# Designing a minibinder around a tyrosine on an OB fold

A loop tyrosine sits at the heart of this site, next to a patch of strands and a loop arginine. The target is a bacterial OB-fold domain-containing protein from an unclassified Herbaspirillum.

Target sequence: MIKIPALLGMTLVLLAGQAVAQYTGPSQNPAITDVARASKSADKSQVLLEGLLVSKVRDEHYIFQDYTGAIEVEIDHKRFPTTPVSEKTRVRLQGEVDKDFGSNATIDVKQVTVLQ

Starting minibinder, 70 residues: SREEVEATIAEASKFAVELHDSIEERLKAAGVGPGTLEEIMEIVEESLMDALAELFKELEAEMAKRAANQ

In silico complex, binder last:
Amino acid sequence: MIKIPALLGMTLVLLAGQAVAQYTGPSQNPAITDVARASKSADKSQVLLEGLLVSKVRDEHYIFQDYTGAIEVEIDHKRFPTTPVSEKTRVRLQGEVDKDFGSNATIDVKQVTVLQ
Amino acid sequence: SREEVEATIAEASKFAVELHDSIEERLKAAGVGPGTLEEIMEIVEESLMDALAELFKELEAEMAKRAANQ
Repeated sequence: MIKIPALLGMTLVLLAGQAVAQYTGPSQNPAITDVARASKSADKSQVLLEGLLVSKVRDEHYIFQDYTGAIEVEIDHKRFPTTPVSEKTRVRLQGEVDKDFGSNATIDVKQVTVLQ
Repeated sequence: SREEVEATIAEASKFAVELHDSIEERLKAAGVGPGTLEEIMEIVEESLMDALAELFKELEAEMAKRAANQ
């Protein structure tokens, strides 16, 4: 199926909009695109997730959910969108897995894009 | 508790992933072309995500109601 790579293809396309340091061609280490895989991934793994911020659990910390699971994410105030975001606003998160010894994985979010 | 909410969402998400994969395999077996399959599967994914978000919202509301009744 042409579009099972479409999640990988969308990942590559989305990365193409970043700074010139971003490689946009095929990669042996593509970004992770769902929460279930992100939660099992090694520290510093790249993620590109689409879903909902369903709850704010504390300052700069949210629960992010897609159909594969839920994961805590950290979004610095300066990276948070200036337009209102609710539990129904679809967003795309780019960032990396943050996994300390003995703790559950979280996502350190580098960029938030509001989707329609 | 929050941990109970998260555990329930994890179980529901596991079921959602299995349903998603089952739908995709059945559509492939039915001969659905790859472009149409992708369009259908995007709708399925969004519907599952919306349903799980509603479940999360209801679980948090129930948790808040129980805390208020203590």

Both binder helices meet target Tyr67, and helix 2 also lies across the strands. All structures and binding effects here come from computation rather than measurement. Each variant is built on the best design so far and compared with it.

## 1. A53Q and F56W

Q: On helix 2, Ala53 grazes target Leu52, Val54 and Gln65, while binder Phe56 rests against target Val54, Ser55 and Ile63. What do A53Q and F56W do?

A: The pair is predicted to be deleterious. No reliable pose emerges, perhaps because two larger side chains crowd the strands.

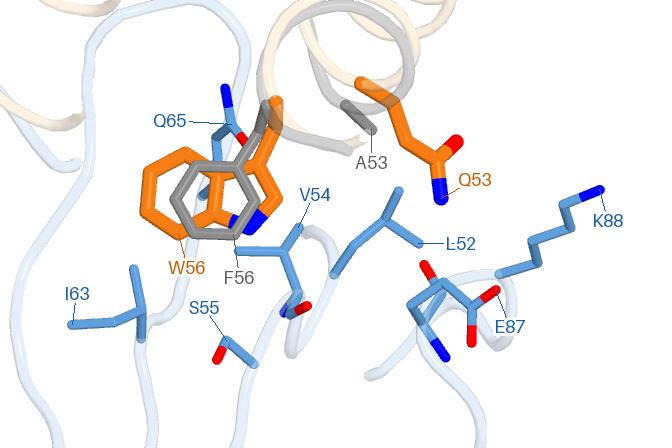
F56W and A53Q on the earlier pose near target Val54 and Ile63, with old side chains gray, new ones orange and target residues blue. Only one of the repeated predictions is pictured each time, with dashes for its possible hydrogen bonds; the text goes by what most predictions agree on, which may be fewer bonds.

## 2. V17L

Q: Val17, on helix 1, nestles against target Tyr67 and Thr68. How does V17L fare?

A: It scores below the starting design, and its placement is uncertain. Leucine is also hydrophobic, so its extra length or different branching is the likely problem.

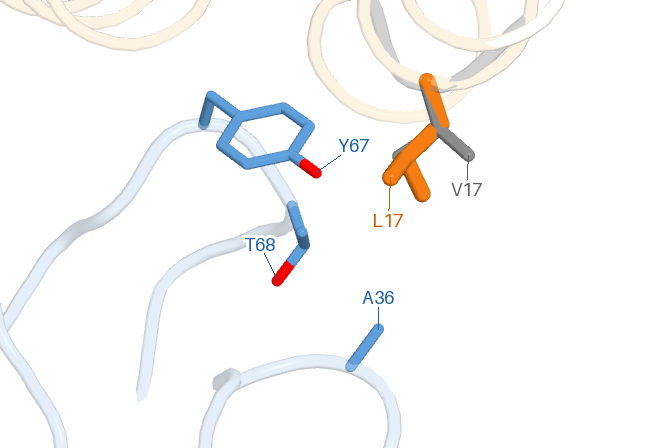
V17L on the earlier pose, beside target Tyr67 and Thr68.

## 3. E38Q and L52M

Q: Binder Leu52 touches target Tyr67 and makes a backbone hydrogen bond to target Gln65; binder Glu38 has no stable contact. What follows from E38Q and L52M, both on helix 2?

A: They are predicted to be neutral and are not kept. Methionine preserves both interactions, plausibly because it is similarly hydrophobic and the backbone is unchanged.

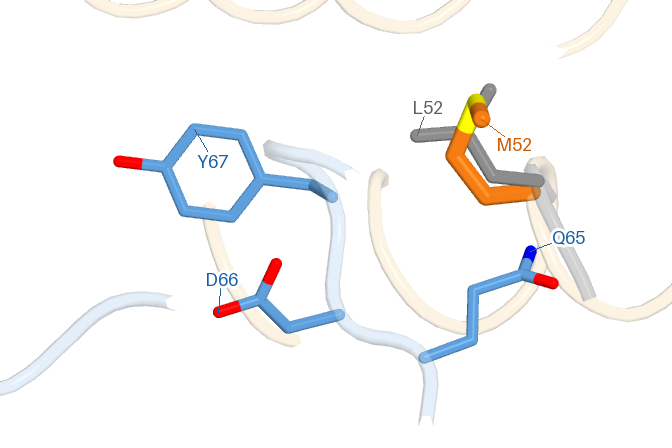
L52M beside target Gln65 and Tyr67, with the old binder laid onto the new pose.

## 4. S13R and P34K

Q: Ser13, on helix 1, touches target Thr68 and hydrogen-bonds to the backbone of target Gly69; binder Pro34 lacks a steady partner. What about S13R with P34K?

A: This variant is less likely to bind, by the model, and has no dependable pose. Arginine may be too long for the space, though losing proline could also matter.

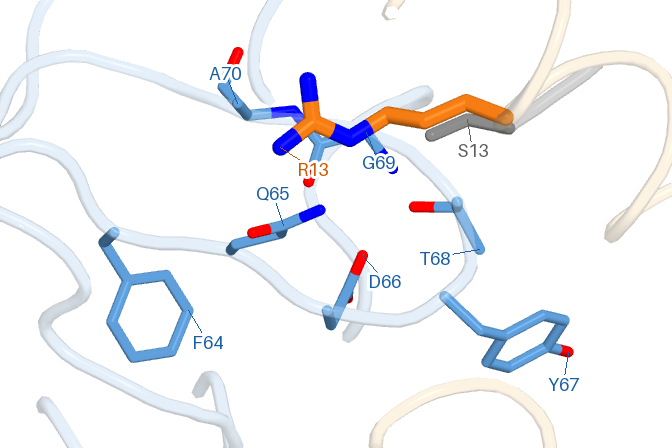
S13R on the earlier pose, near target Thr68 and Gly69.

## 5. V17P and D50E

Q: Binder Val17 meets the tyrosine loop, and binder Asp50 forms a salt bridge with target Arg90. How do V17P and D50E perform?

A: They score below the starting design, with no convincing placement. Glutamate keeps the charge, so helix-breaking proline is the likelier culprit, although neither is tested alone.

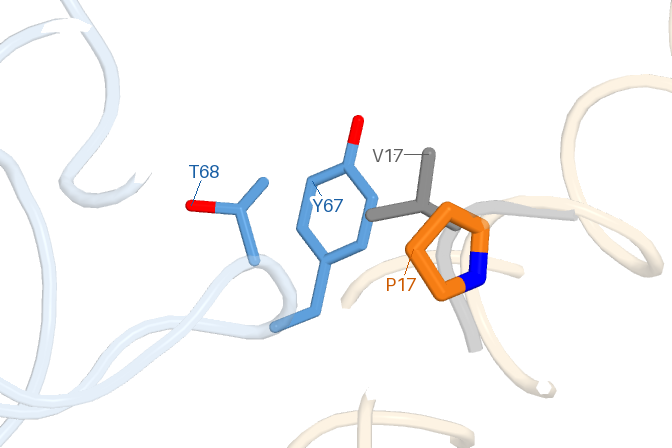
V17P on the earlier pose, beside target Tyr67 and Thr68.

## 6. S13Q and E38W

Q: S13Q replaces the serine beside target Thr68 and Gly69, and E38W a glutamate without lasting contacts. What happens?

A: Binding becomes less likely, by the model, and the pose is unresolved. Crowding at binder position 13 is again a possible cause.

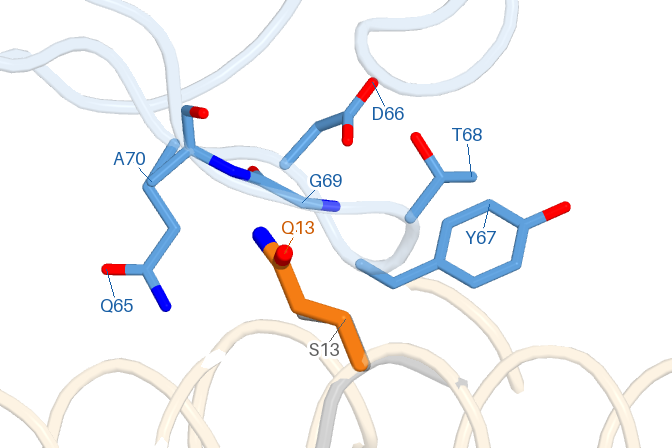
S13Q on the earlier pose, near target Thr68 and Gly69.

## 7. L37Y and L48Y

Q: On helix 2, Leu37 has no regular partner, while Leu48 leans on target Tyr67. What comes of L37Y and L48Y?

A: Together they are predicted to be deleterious. The binder cannot be placed reliably; a rigid ring may not fit where leucine meets the target tyrosine.

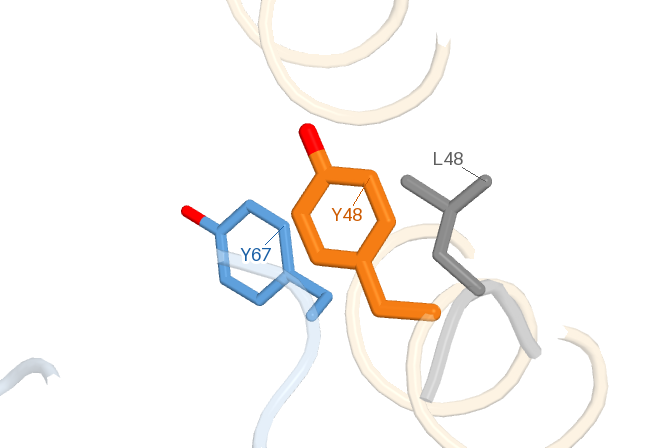
L48Y on the earlier pose, beside target Tyr67.

## 8. S13T, L37Q, E38Q and M49F

Q: Binder Met49 lies across target Gly51, Leu52, Asp66 and Arg90. Binder Ser13 meets the tyrosine loop, while Leu37 and Glu38 lack stable contacts. How do S13T, L37Q, E38Q and M49F fare?

A: The variant scores below the starting design and has no clear pose. Phenylalanine may follow the surface less well than flexible methionine, but four substitutions blur the cause.

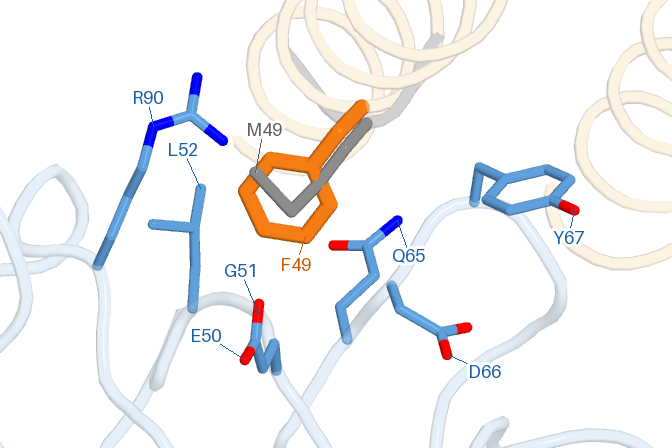
M49F on the earlier pose, near target Gly51, Leu52, Asp66 and Arg90.

## 9. G35E and K57H

Q: On helix 2, Gly35 makes no lasting contact and Lys57 only brushes target Glu87. What do G35E and K57H do?

A: The variant scores far above the starting design and becomes the best design so far. Binder His57 settles against target Val54 and Glu87, while binder Phe56 loses target Ile63. Histidine's packing may help, as may replacing glycine with a better helix former.

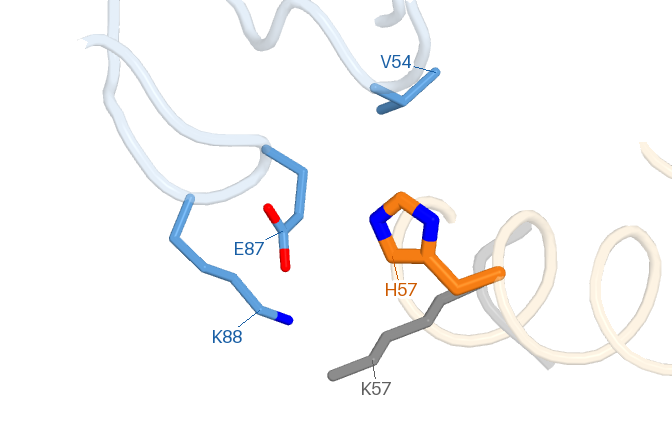
K57H beside target Val54, Glu87 and Lys88.

## 10. V17T, E46I, F56R and A67K

Q: Binder Val17 touches target Tyr67 and Thr68, binder Glu46 meets target Arg90, and binder Phe56 covers target Val54 and Ser55. Binder Ala67 has no steady partner. What about V17T, E46I, F56R and A67K?

A: The set is predicted to be beneficial, and all four carry forward. Arg56 keeps target Val54 and hydrogen-bonds to target Gln65. Binder Ile46 lies against target Arg90, binder Thr17 only skims the loop, and binder His57 loses both its packing contacts. Arginine's long stem and polar tip may suit this mixed surface, but its contribution is not isolated.

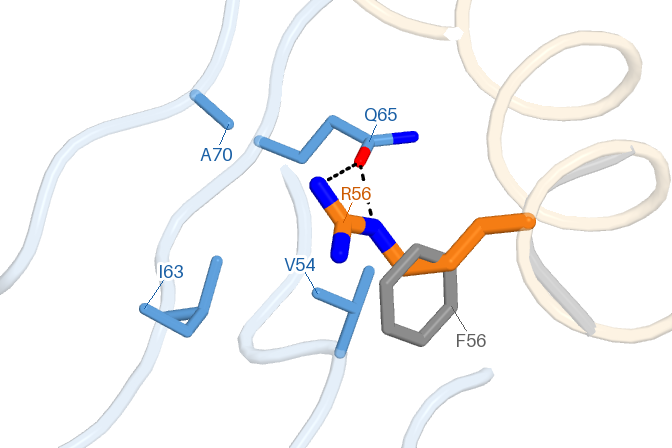
F56R near target Val54 and Gln65, with the old binder laid onto the new pose.

## 11. E42D, L48K, D50E and R56H

Q: Binder Leu48 contacts target Tyr67, binder Asp50 now just grazes target Leu52, and binder Arg56 engages target Val54 and Gln65. Binder Glu42 has no stable contact. What follows from E42D, L48K, D50E and R56H?

A: Binding is far less likely, by the model, with no trustworthy pose. Lysine puts charge into a hydrophobic contact and histidine may not reach target Gln65; either could contribute.

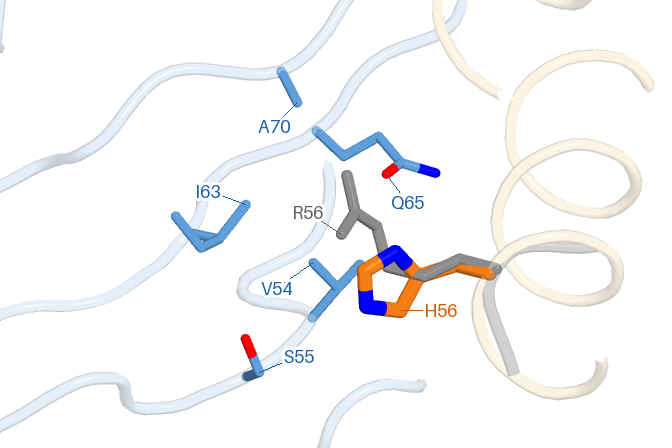
R56H on the earlier pose, near target Val54 and Gln65.

## 12. L52Q and R56L

Q: Binder Leu52 and Arg56 both hydrogen-bond to target Gln65, and touch target Tyr67 and Val54 respectively. How do L52Q and R56L perform?

A: They score far below the best design so far, and placement is uncertain. Probably glutamine is too polar beside the tyrosine ring, or arginine's hydrogen bond is missed, or both.

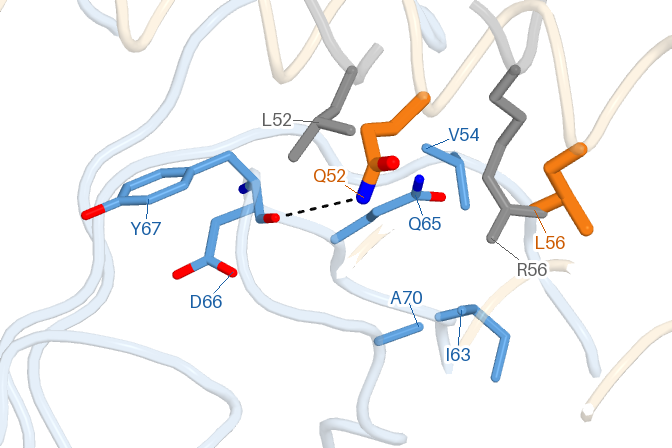
L52Q and R56L near target Val54, Gln65 and Tyr67.

## 13. S13A, H20Y, G33S and E39M

Q: Binder Ser13 touches target Thr68, and His20, on helix 1, now both packs against and hydrogen-bonds to target Tyr67. Binder Gly33 and Glu39 lack steady contacts. What comes of S13A, H20Y, G33S and E39M?

A: The combination is predicted to be deleterious. Ala13 and Tyr20 keep the packing, but the hydrogen bond disappears and binder Glu45 comes close to target Glu50. The lost bond and like-charge repulsion could explain the drop.

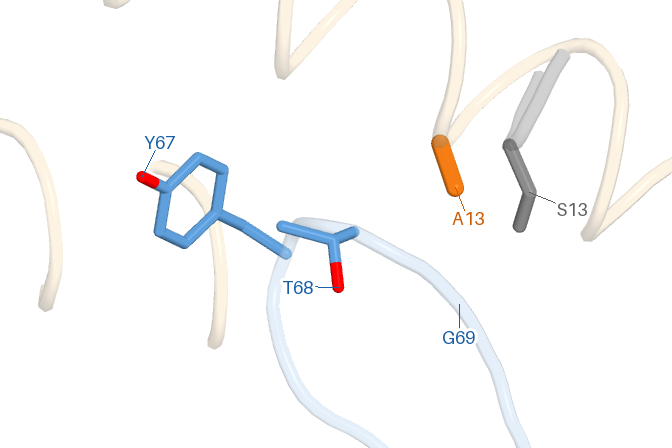
S13A beside target Tyr67, Thr68 and Gly69.

## 14. E39K and L48Q

Q: E39K changes a residue with no regular partner, and L48Q a leucine resting on target Tyr67. What happens?

A: The variant is less likely to bind, by the model. Lys39 gains no stable contact and Gln48 hardly reaches the tyrosine, suggesting that hydrophobic packing matters here.

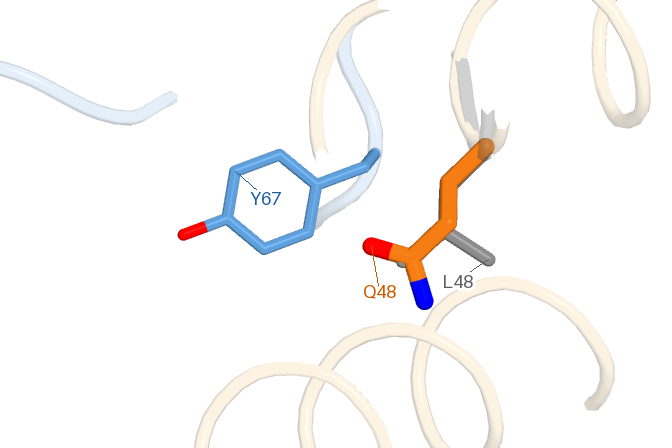
L48Q beside target Tyr67.

## 15. R2N

Q: Arg2, on helix 1, touches target Val57 in the starting design but now has no lasting contact. How does R2N fare?

A: It scores above the best design so far and is kept. Asn2 has no stable partner either, so the contacts do not explain the gain.

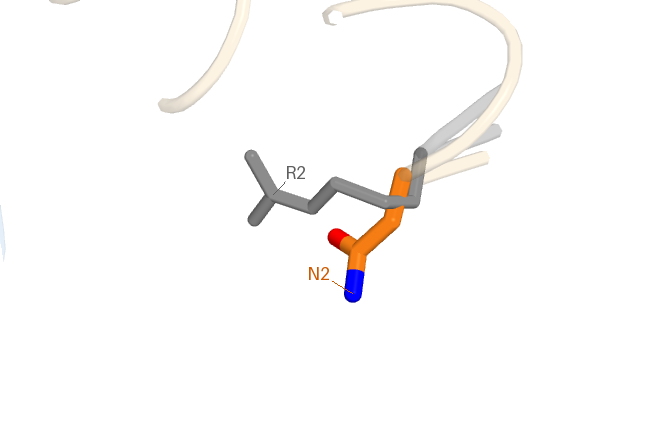
R2N, with no target residue near enough to draw.

## 16. T17W

Q: Binder Thr17 lightly touches target Tyr67 and Thr68. What does T17W do?

A: It is predicted to be strongly deleterious, leaving no reliable pose. Together with V17L, this suggests that a light contact need not mean spare room.

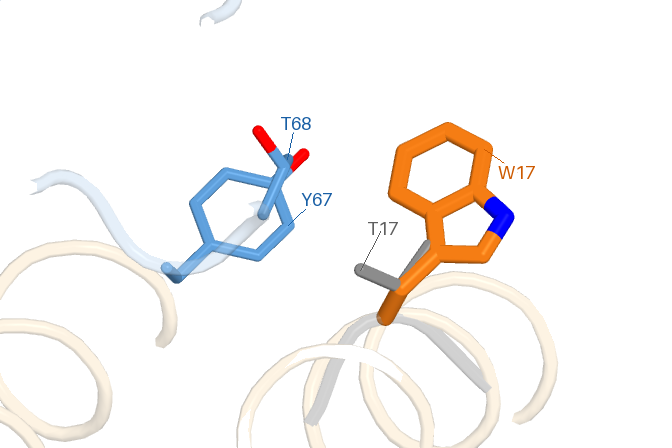
T17W on the earlier pose, beside target Tyr67 and Thr68.

## 17. S13M, E45K, A53I and E60Y

Q: Binder Ser13 and Glu45 rest against target Thr68 and Tyr67 respectively, while binder Ala53 and Glu60 skim the strands. What about S13M, E45K, A53I and E60Y?

A: The variant scores far below the best design so far and cannot be placed with confidence. Added bulk or the charge reversal may be responsible.

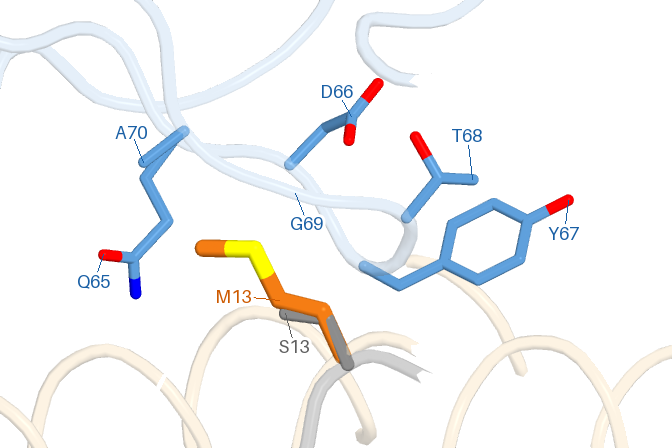
S13M on the earlier pose, near target Thr68 and Gly69.

## The overall best design

Variant 15 is the overall best, carrying R2N, V17T, G35E, E46I, F56R, K57H and A67K. It scores far above the start, and its interface is confidently predicted.

Final sequence: SNEEVEATIAEASKFATELHDSIEERLKAAGVGPETLEEIMEIVEISLMDALAELRHELEAEMAKRKANQ

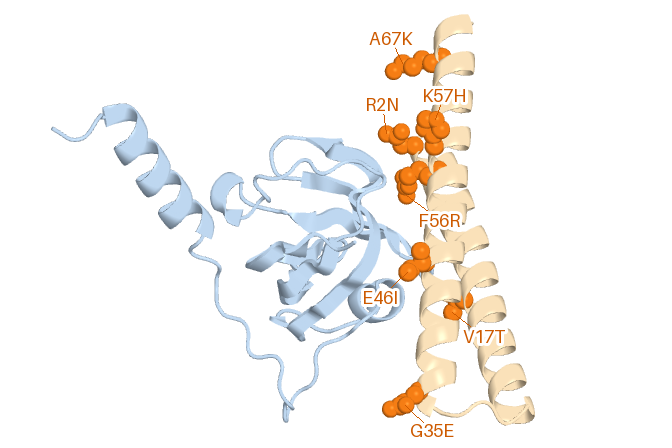
The final complex, with the target pale blue, the binder pale orange and side chains that differ from the start as orange spheres.

## What this target wants

The predictions favor surrounding target Tyr67 with binder His20, Glu45, Leu48 and Leu52. Histidine supplies a hydrogen bond and the leucines supply hydrophobic packing, with methionine apparently tolerated at 52. Nearby, binder positions 13 and 17 seem to need compact side chains: serine at 13, and threonine or valine at 17.

Beyond the loop, the favored design sets hydrophobic Ile46 and Met49 against target Arg90, with the methionine also covering target Gly51 and Leu52. Binder Arg56 combines packing against target Val54 with a hydrogen bond to target Gln65.

The clearest thing to avoid is bulk at binder position 17, where substitutions are tested alone. More tentatively, because they come bundled with other changes, the predictions disfavor larger residues at binder positions 13 and 53, aromatic rings at 48 and 49, polar side chains at 48 and 52, proline within helix 1, and replacing His20 or Arg56.